The target is a DUF1653 domain-containing protein from Pseudomonadota, possibly one domain of a longer protein: MSDAPPSPHPSAAPTALPSSHGAGDPLAPLPEAPPGRYRHYKGGEYEVRGVVRHSETLEPLVLYRPLYGDSGLWVRPHAMFFGSVEVDGRAVPRFARIGD
The starting binder is an antibody Fv, with heavy-chain residues marked H:, light-chain residues marked L:, target residues left unmarked, and each chain numbered sequentially: VH: QVQLQHSGGGLEQPGGSLRISCAASGFTYKYGAFSWVRQAPGKGLQWVSTIMGIEDETHYADSVRGRFTVSRDTSKNMVYLQMNSLRVEDTALYYCVKQNGYLEFWGQGTLVTVSS VL: DIQMTQSPATLSVSPGETVTLSCRASQSIYAAVAWYRHKAGQAPMILVSGASNLQSGAPARFSGSGYGTEFTLTITSLQSEDFAVYYCLQFAGFPRTFGQGTKVEVK

The predicted pose of the binder on its target:
């Protein structure tokens, strides 16, 4: 493993690894999903646990759990989780963070 | 195994309304996600709407938003598409599809014809 | 909205040939693409999900590849049932969008 660009300080940046799933495309870092409690625009409340990678598509997925019922853990695409919906002509978050 | 049985369909005039439905069997999940996909005569496949298993969250193609409503009755394992303010371009074979990210299990389709 | 563009629009080929169909996304969809064969009078049949994962029931002569924006479906040794229309679908976001289709027809 070699990293062509020098770091401005030792140990500051990890060396990029070759892509394991296609020509020329390294595996992107997972985006952030602040842990805590979230409210869906239809009213349900959820606990966000983090972000995982889909093993087939490599898409980042938010790992979360409904705070109602007992259906366990769920995933959905990160971009969808943090996207907006239109409610009564206004854009609102699909999920809004409401606490820890 | 998943089975999707269509019902409804038929002929309507522009501006009219029609409800088509799909009975799901071979699974018991109130959390299943379902899509409607249509194909107009001589055209390709077009996604119409999805209802998600959680919150019954809905998504619509721009061409049908505000006119079509997807819904479900989990106690009866039914999925519905209420089509209001129908237009001639809504004429198509409508498929009910059990979703798994991608469109995995397809019903046979039901024909909706909108003409004066 | 994520647009999916298929090429070619039509392929005229003989049985036994190997063909490659293309699908391009207007933005990265990772590998969130599926391929379908659609024969007249039948529901579409899924062939490949996740760009490269051959589905149960799909013949082994089908294979898919791609990541990001560029995807292909390859059919080796075309059979009579393969003369049909093929669609790619992105499932990275809503609205779900199909490509316009590639018609594979007998020469």
């Amino acid at each position: 493993m070699s990293d062509a660009p020098p770091s401005p300080h030792p140990s500051a940046a990890p060396t990029a690894l070759p892509s394991s799933h296609g020509a020329g495309d390294p595996l992107a870092p997972l985006p952030e999903a602040p842990p805590g409690r979230y409210r869906h625009y239809k009213g349900g409340e959820y606990e966000v646990r983090g972000v995982v990678r889909h093993s087939e598509t490599l898409e980042p997925l938010v790992l979360y759990r409904p705070l109602y019922g007992d259906s366990g853990l769920w995933v959905r695409p990160h971009a969808m989780f943090f996207g907006s919906v239109e409610v009564d002509g206004r854009a609102v978050p699909r999920f809004a963070r409401i606490g820890d | 195994q998943v089975q999707l049985q269509h019902s409804g369909g038929g002929l309507e005039q522009p501006g009219g309304s029609l409800r088509i439905s799909c009975a799901a069997s071979g699974f018991t999940y109130k959390y299943g996600a379902f899509s409607w996909v249509r194909q107009a005569p001589g055209k390709g496949l077009q996604w119409v709407s999805t209802i998600m298993g959680i919150e019954d969250e809905t998504h619509y193609a721009d061409s049908v938003r505000g006119r079509f409503t997807v819904s479900r009755d989990t106690s009866k394992n039914m999925v519905y598409l209420q089509m209001n303010s129908l237009r001639v371009e809504d004429t198509a074979l409508y498929y009910c599809v059990k979703q798994n990210g991608y469109l995995e299990f397809w019903g046979q389709g039901t024909l909706v014809t909108v003409s004066s | 909205d994520i647009q999916m563009t298929q090429s070619p629009a039509t392929l005229s080929v003989s049985p036994g040939e190997t063909v490659t169909l293309s699908c391009r996304a207007s933005q990265s969809i990772y590998a969130a693409v599926a391929w379908y064969r659609h024969k007249a009078g039948q529901a579409p049949m899924i062939l490949v999900s996740g760009a490269s994962n051959l589905q149960s029931g799909a013949p082994a002569r089908f294979s898919g590849s791609g990541y990001g924006t560029e995807f292909t479906l390859t059919i080796t040794s075309l059979q009579s049932e393969d003369f049909a229309v093929y669609y790619c679908l992105q499932f990275a976001g809503f609205p779900r969008t199909f490509g316009q289709g590639t018609k594979v027809e007998v020469k």
Every structure and every outcome below is computed; none comes from a laboratory measurement.

Before I put H:I54->P with L:A92->V on the order sheet, tell me: do these changes hurt binding to the target?

Result: Yes, binding is predicted to suffer, so the starting design remains the parent. H:I54, in CDR-H2, lies against the target's Y46, Y64 and W74, while L:A92, in CDR-L3, makes only slight contact with E59 and P77. The model does not place either replacement reliably. Loss of the isoleucine's greasy contact with those aromatic rings may contribute, but the two changes came together and neither can be blamed alone.

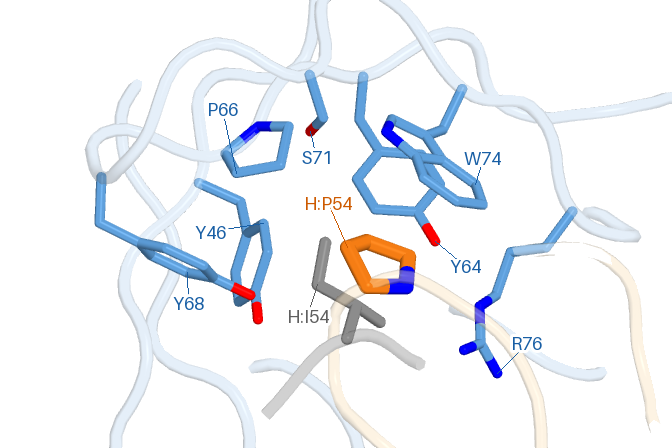
Close-up of H:I54->P, with the old side chain in gray, the new one in orange and the target's Y46, Y64, P66, Y68, S71, W74 and R76 in blue. Dashes in these pictures mark polar contacts in a single prediction; the text counts only contacts that most of the models share.

Is the combination of H:M52->E, L:S49->K and L:N53->H harmful or helpful?

Result: Helpful, by prediction, and this design becomes the parent. In CDR-H2, H:M52 only grazes the target's R76, whereas H:E52 forms a salt bridge with it. On the light chain, L:K49 still makes only slight contact with E56, and L:H53 stays against E56 as the asparagine did. Elsewhere, H:Y102 gains an H-bond to E56, and the backbone of H:E55 gains one to K42. An acid facing an arginine is a likely contributor, though three changes share the credit.

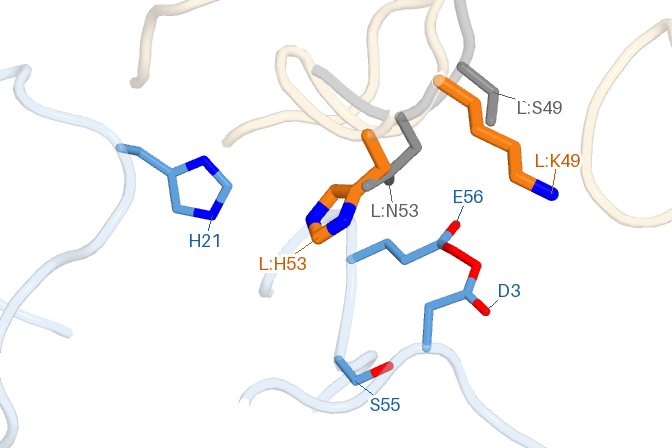
Close-up of L:N53->H and L:S49->K, with the target's D3, H21, S55 and E56.

Would you please tell me where the H:I54->P variant, this time with no other change, stands relative to the parent in terms of binding the target?

Result: About level with the parent, by prediction, so the parent stays. H:I54 now lies against the target's Y46, P66, Y68 and W74. H:P54 keeps P66 and W74, and its backbone forms an H-bond to Y68. The pose shifts, and neighboring H:E55 exchanges its H-bonds to Y46 and the backbone of G44 for an H-bond to Y64 and a salt bridge with R76. Gains and losses plausibly cancel.

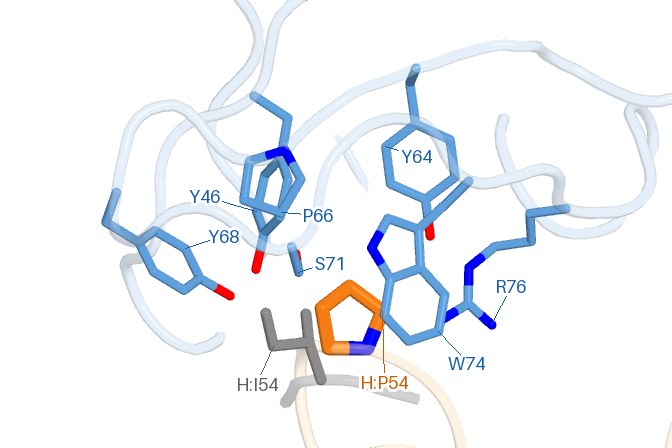
Close-up of H:I54->P in this parent, with the target's Y46, Y64, P66, Y68, S71, W74 and R76.

Would the binder bind better or worse after L:S52->Y?

Result: Worse, the prediction says, and the parent is unchanged. L:S52 sits in CDR-L2 and has no lasting contact with the target. The tyrosine is much larger, but the model cannot settle where it goes, so there is no dependable new contact to describe. The contacts do not explain the loss. The design does show that adding an aromatic ring near an interface need not produce a useful contact.

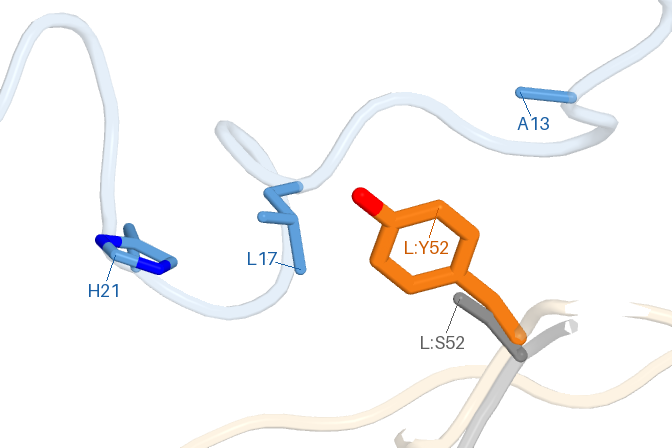
Close-up of L:S52->Y, with the target's A13, L17 and H21.

Determine whether the H:G32->A variant retains, exceeds, or falls short of the binding of the parent.

Result: It is predicted to exceed it, and it becomes the new parent. H:G32 lies in CDR-H1 and has no lasting contact with the target; neither does H:A32. The only listed difference is a loss, as H:I54 no longer lies against Y68. The contacts therefore leave the gain unexplained. A position can matter to the prediction without touching the target itself.

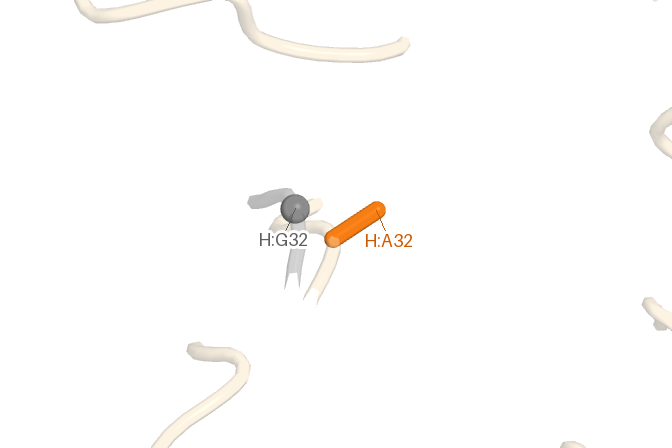
Close-up of H:G32->A, where no target residue is close enough to be drawn.

Before I put H:I54->P on the order sheet again, now in the parent carrying H:A32, tell me: does it hurt binding to the target?

Result: No, it is predicted to be essentially neutral, and the parent stays. H:I54 packs against the target's Y46 and W74. H:P54 keeps both, adds P66, and forms a backbone H-bond to Y68. As the pose shifts, H:E55 gains contact with Y64, including an H-bond, but loses its backbone H-bond to K42 and its side chain's H-bond to the backbone of G44. Again, the exchange looks balanced.

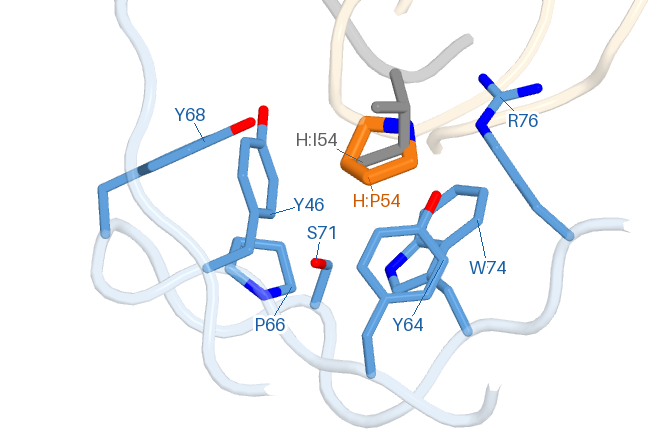
Close-up of H:I54->P in the parent with H:A32, showing the target's Y46, Y64, P66, Y68, S71, W74 and R76.

Is the pair H:Y102->N and L:Y30->N harmful or helpful?

Result: Harmful, by prediction; the parent holds. H:Y102, in CDR-H3, has an H-bond to the target's E56, and H:N102 has no lasting contact. L:Y30, in CDR-L1, rests on L58, E59 and P60, while L:N30 only skims T57, E59 and P60. L:A32 also loses its contacts with T57 and E59. Asparagine is smaller than tyrosine and lacks its ring, which fits the thinner contact at both sites, but the design does not separate them.

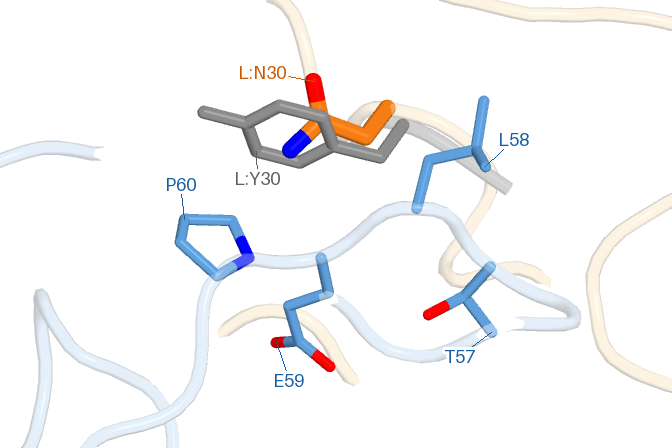
Close-up of L:Y30->N, with the target's T57, L58, E59 and P60.

Would you please tell me where the variant with L:Y30->P, L:A31->L and L:H53->M stands relative to the parent in terms of binding the target?

Result: Behind the parent, by prediction, so nothing carries forward. L:P30 keeps only a slight touch on T57, giving up the tyrosine's contacts with L58, E59 and P60. L:L31 retains the backbone pairing with T57 and spreads onto E56 and L58, while L:M53 stays against E56. The pose shifts, and H:E55 loses its backbone H-bond to K42. The larger leucine apparently does not make up for the other effects, though the three changes cannot be ranked separately.

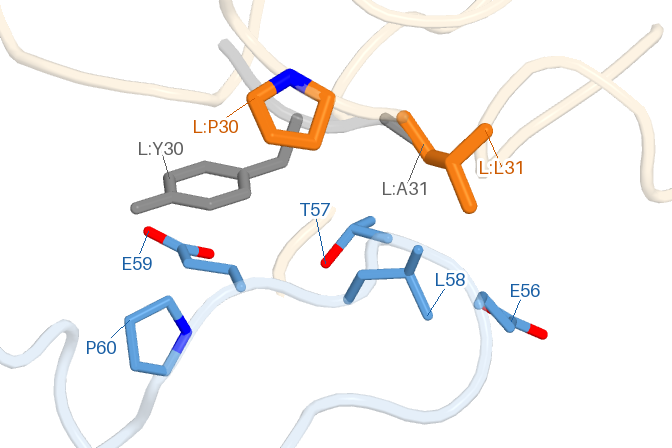
Close-up of L:A31->L and L:Y30->P, with the target's E56, T57, L58, E59 and P60.

Would the binder bind better or worse after H:Y31->M, H:E55->V and L:A32->S together?

Result: Far worse, according to the prediction, and the parent stays. H:Y31, in CDR-H1, packs against S71 and W74; H:M31 only brushes W74. H:E55 touches H40, K42 and Y46, with side-chain H-bonds to Y46 and the backbone of G44. H:V55 keeps only K42, including the backbone H-bond. L:S32 stays on T57 and gains an H-bond to E59. Valine cannot replace glutamate's polar bonds, a plausible part of a loss shared by three changes.

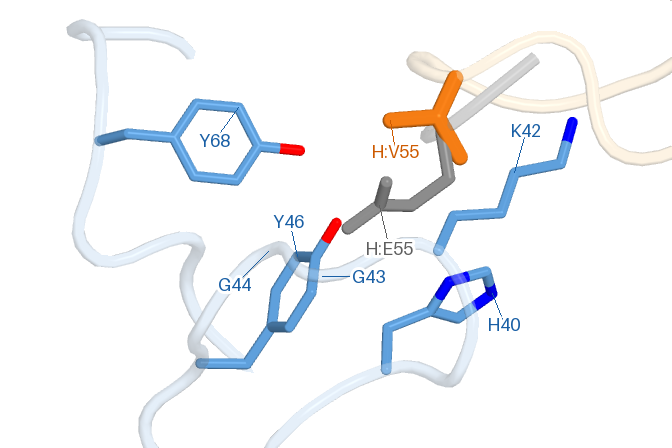
Close-up of H:E55->V, with the target's H40, K42, G43, G44, Y46 and Y68.

Determine whether the variant with H:E55->I and L:A32->S retains, exceeds, or falls short of the binding of the parent.

Result: It is predicted to fall short, leaving the parent in place. H:I55 still packs on H40 and Y46 and reaches F95, but all of the glutamate's H-bonds disappear. L:S32 exchanges packing on T57 and E59 for an H-bond to E59, and H:Y102 loses its H-bond to E56. Greasy contact alone seems a poor substitute for glutamate here, although the serine change may also contribute.

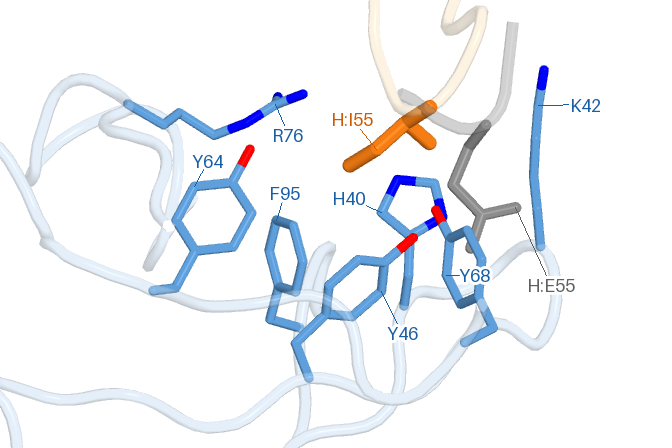
Close-up of H:E55->I, with the target's H40, K42, Y46, Y64, Y68, R76 and F95.

Before I put H:I54->P with L:F91->Y on the order sheet, tell me: does the pair hurt binding to the target?

Result: No, it is predicted to help, and this design becomes the parent. H:P54 packs on P66 and W74 and makes its backbone H-bond to Y68. H:E55 gains an H-bond to Y64 and a salt bridge with R76, while losing its contacts with K42 and G44. L:Y91, in CDR-L3, stays against T57 just as the phenylalanine did. Since H:I54->P alone was neutral in this same parent, the gain points to L:F91->Y or to the pairing; the contacts do not say why.

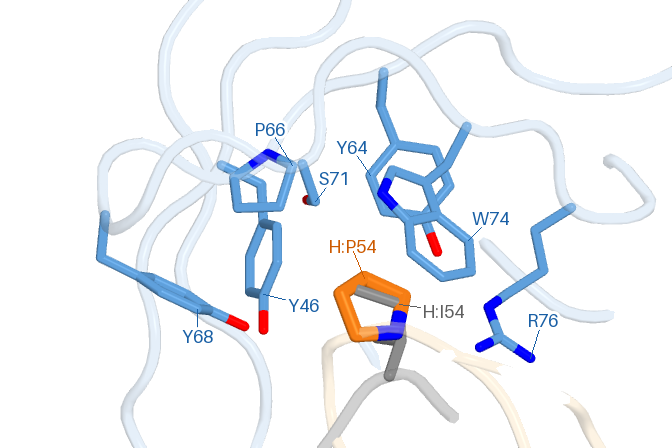
Close-up of H:I54->P in the design that also carries L:F91->Y, with the target's Y46, Y64, P66, Y68, S71, W74 and R76.

Is the set H:Y31->N, H:E57->T and L:K49->T harmful or helpful?

Result: Very harmful, by prediction; the parent remains. H:Y31 packs on S71 and W74. H:E57, in CDR-H2, has an H-bond to H40 and salt bridges with R76 and R94, and L:K49 has a salt bridge with E56. None of the three replacements is placed dependably. Threonine carries no charge, so losing both charged partners of E57 and K49 is a reasonable suspect, but the shares of the three changes are unknown.

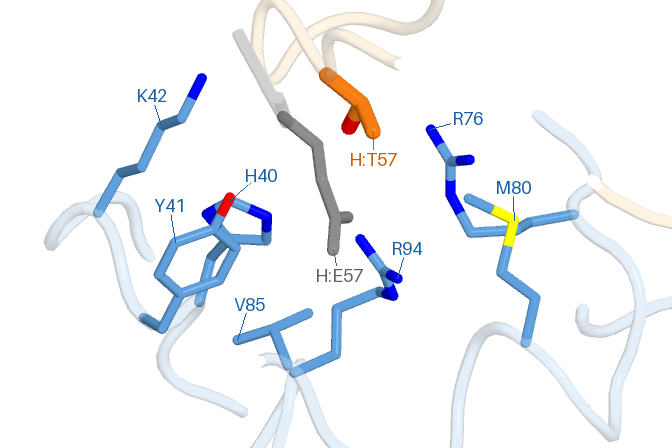
Close-up of H:E57->T, with the target's H40, Y41, K42, R76, M80, V85 and R94.

Would you please tell me where the H:D56->W variant stands relative to the parent in terms of binding the target?

Result: Ahead of the parent, by prediction, and it takes over as parent. Position 56 is in CDR-H2, and its backbone H-bond to K42 survives the change. The tryptophan's side chain has no listed contact of its own. Instead, H:Y29 now packs on W74 and the backbone of H:E55 bonds to K42, while H:E57 loses its packing on R94. Any benefit may come through these neighbors; the contacts do not settle it.

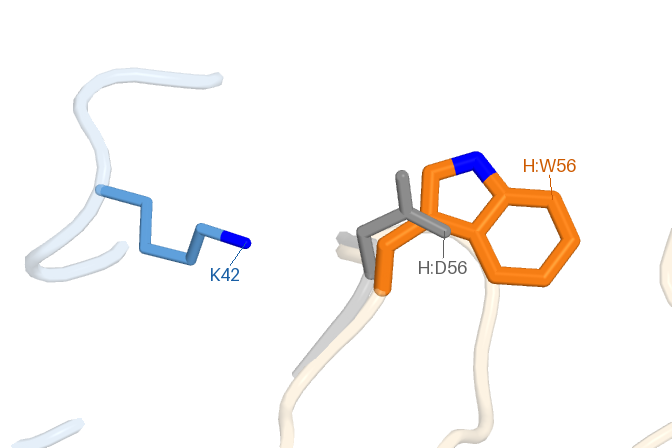
Close-up of H:D56->W, with the target's K42.

Would the binder bind better or worse after L:S28->L and L:A32->P?

Result: Far worse, the prediction indicates, so the parent is kept. Both positions are in CDR-L1. Neither L:S28 nor L:L28 has a lasting contact with the target, but L:A32 packs on T57 and L:P32 does not. The pose shifts, and the heavy chain loses H:Y29 on W74, the backbone H-bond from H:E55 to K42, and H:E57 on Y41. That broad loss fits the outcome, but it cannot be assigned to one change.

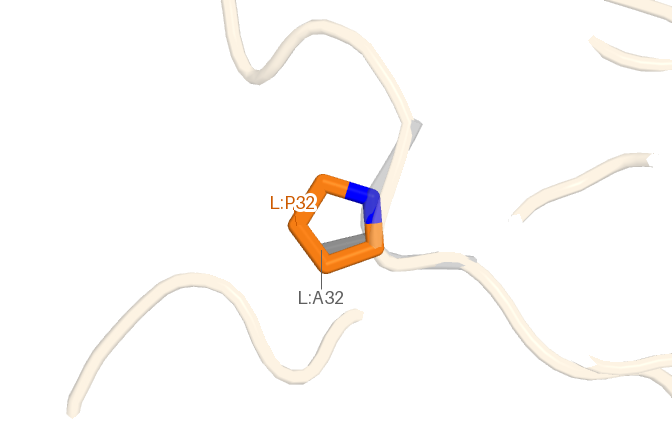
Close-up of L:A32->P, with the old binder laid onto the new pose and no target residue close enough to be drawn.

Determine whether the variant with H:E55->D and L:Y91->Q retains, exceeds, or falls short of the binding of the parent.

Result: It is predicted to fall far short, and the parent stands. H:D55 keeps the salt bridge with R76 and contact with H40, but loses Y46, Y64, F95 and the backbone H-bond to K42. L:Q91 leaves T57 and only grazes E59. Aspartate has the same charge as glutamate but is shorter, so charge alone may not be enough at 55. The loss of the ring at L:91 could matter too.

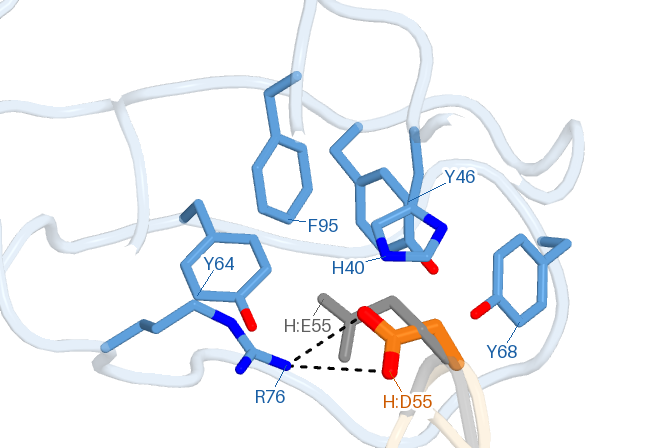
Close-up of H:E55->D, with the target's H40, Y46, Y64, Y68, R76 and F95.

The best design overall is therefore the parent with H:W56, predicted to bind far better than the start. It carries H:A32, H:E52, H:P54, H:W56, L:K49, L:H53 and L:Y91: VH: QVQLQHSGGGLEQPGGSLRISCAASGFTYKYAAFSWVRQAPGKGLQWVSTIEGPEWETHYADSVRGRFTVSRDTSKNMVYLQMNSLRVEDTALYYCVKQNGYLEFWGQGTLVTVSS VL: DIQMTQSPATLSVSPGETVTLSCRASQSIYAAVAWYRHKAGQAPMILVKGASHLQSGAPARFSGSGYGTEFTLTITSLQSEDFAVYYCLQYAGFPRTFGQGTKVEVK

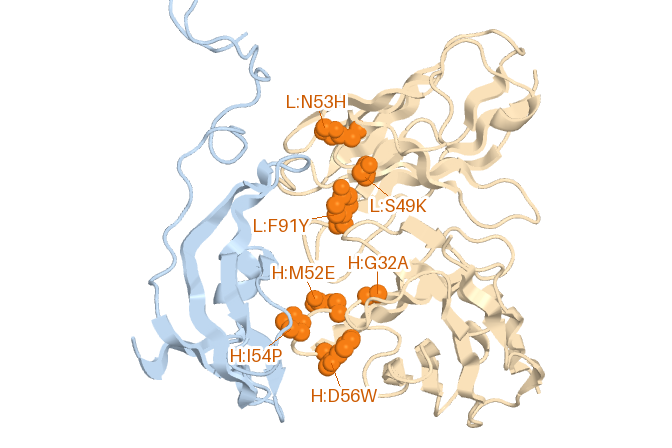
The whole final complex, with the target in pale blue, the binder in pale orange and the side chains that differ from the start as orange spheres.

What does this target want from a binder? The predictions favor acids in CDR-H2 facing its basic patch: H:E52 at R76, H:E55 at R76, and H:E57 at R94. At H:55, glutamate's length seems to matter as well as its charge, since valine, isoleucine and aspartate all appear in losing designs, each alongside other changes. H:54 suits a compact nonpolar residue against W74; isoleucine and proline are about equal when exchanged alone.

Aromatic side chains are favored at H:31, against S71 and W74, and at L:30, against L58, E59 and P60. At L:91, a ring against T57 looks suitable, with tyrosine in a winning pair. L:31 and L:32 sit close to T57, and keeping alanine at both is the safer choice, though their replacements were never tested alone. H:A32 and H:W56 each helped as single changes, for reasons the contacts leave open.

The predictions advise against removing the CDR-H2 acids, trimming the tyrosines at H:31 and L:30, or placing tyrosine at L:52. Where changes came together, these remain leanings rather than rules.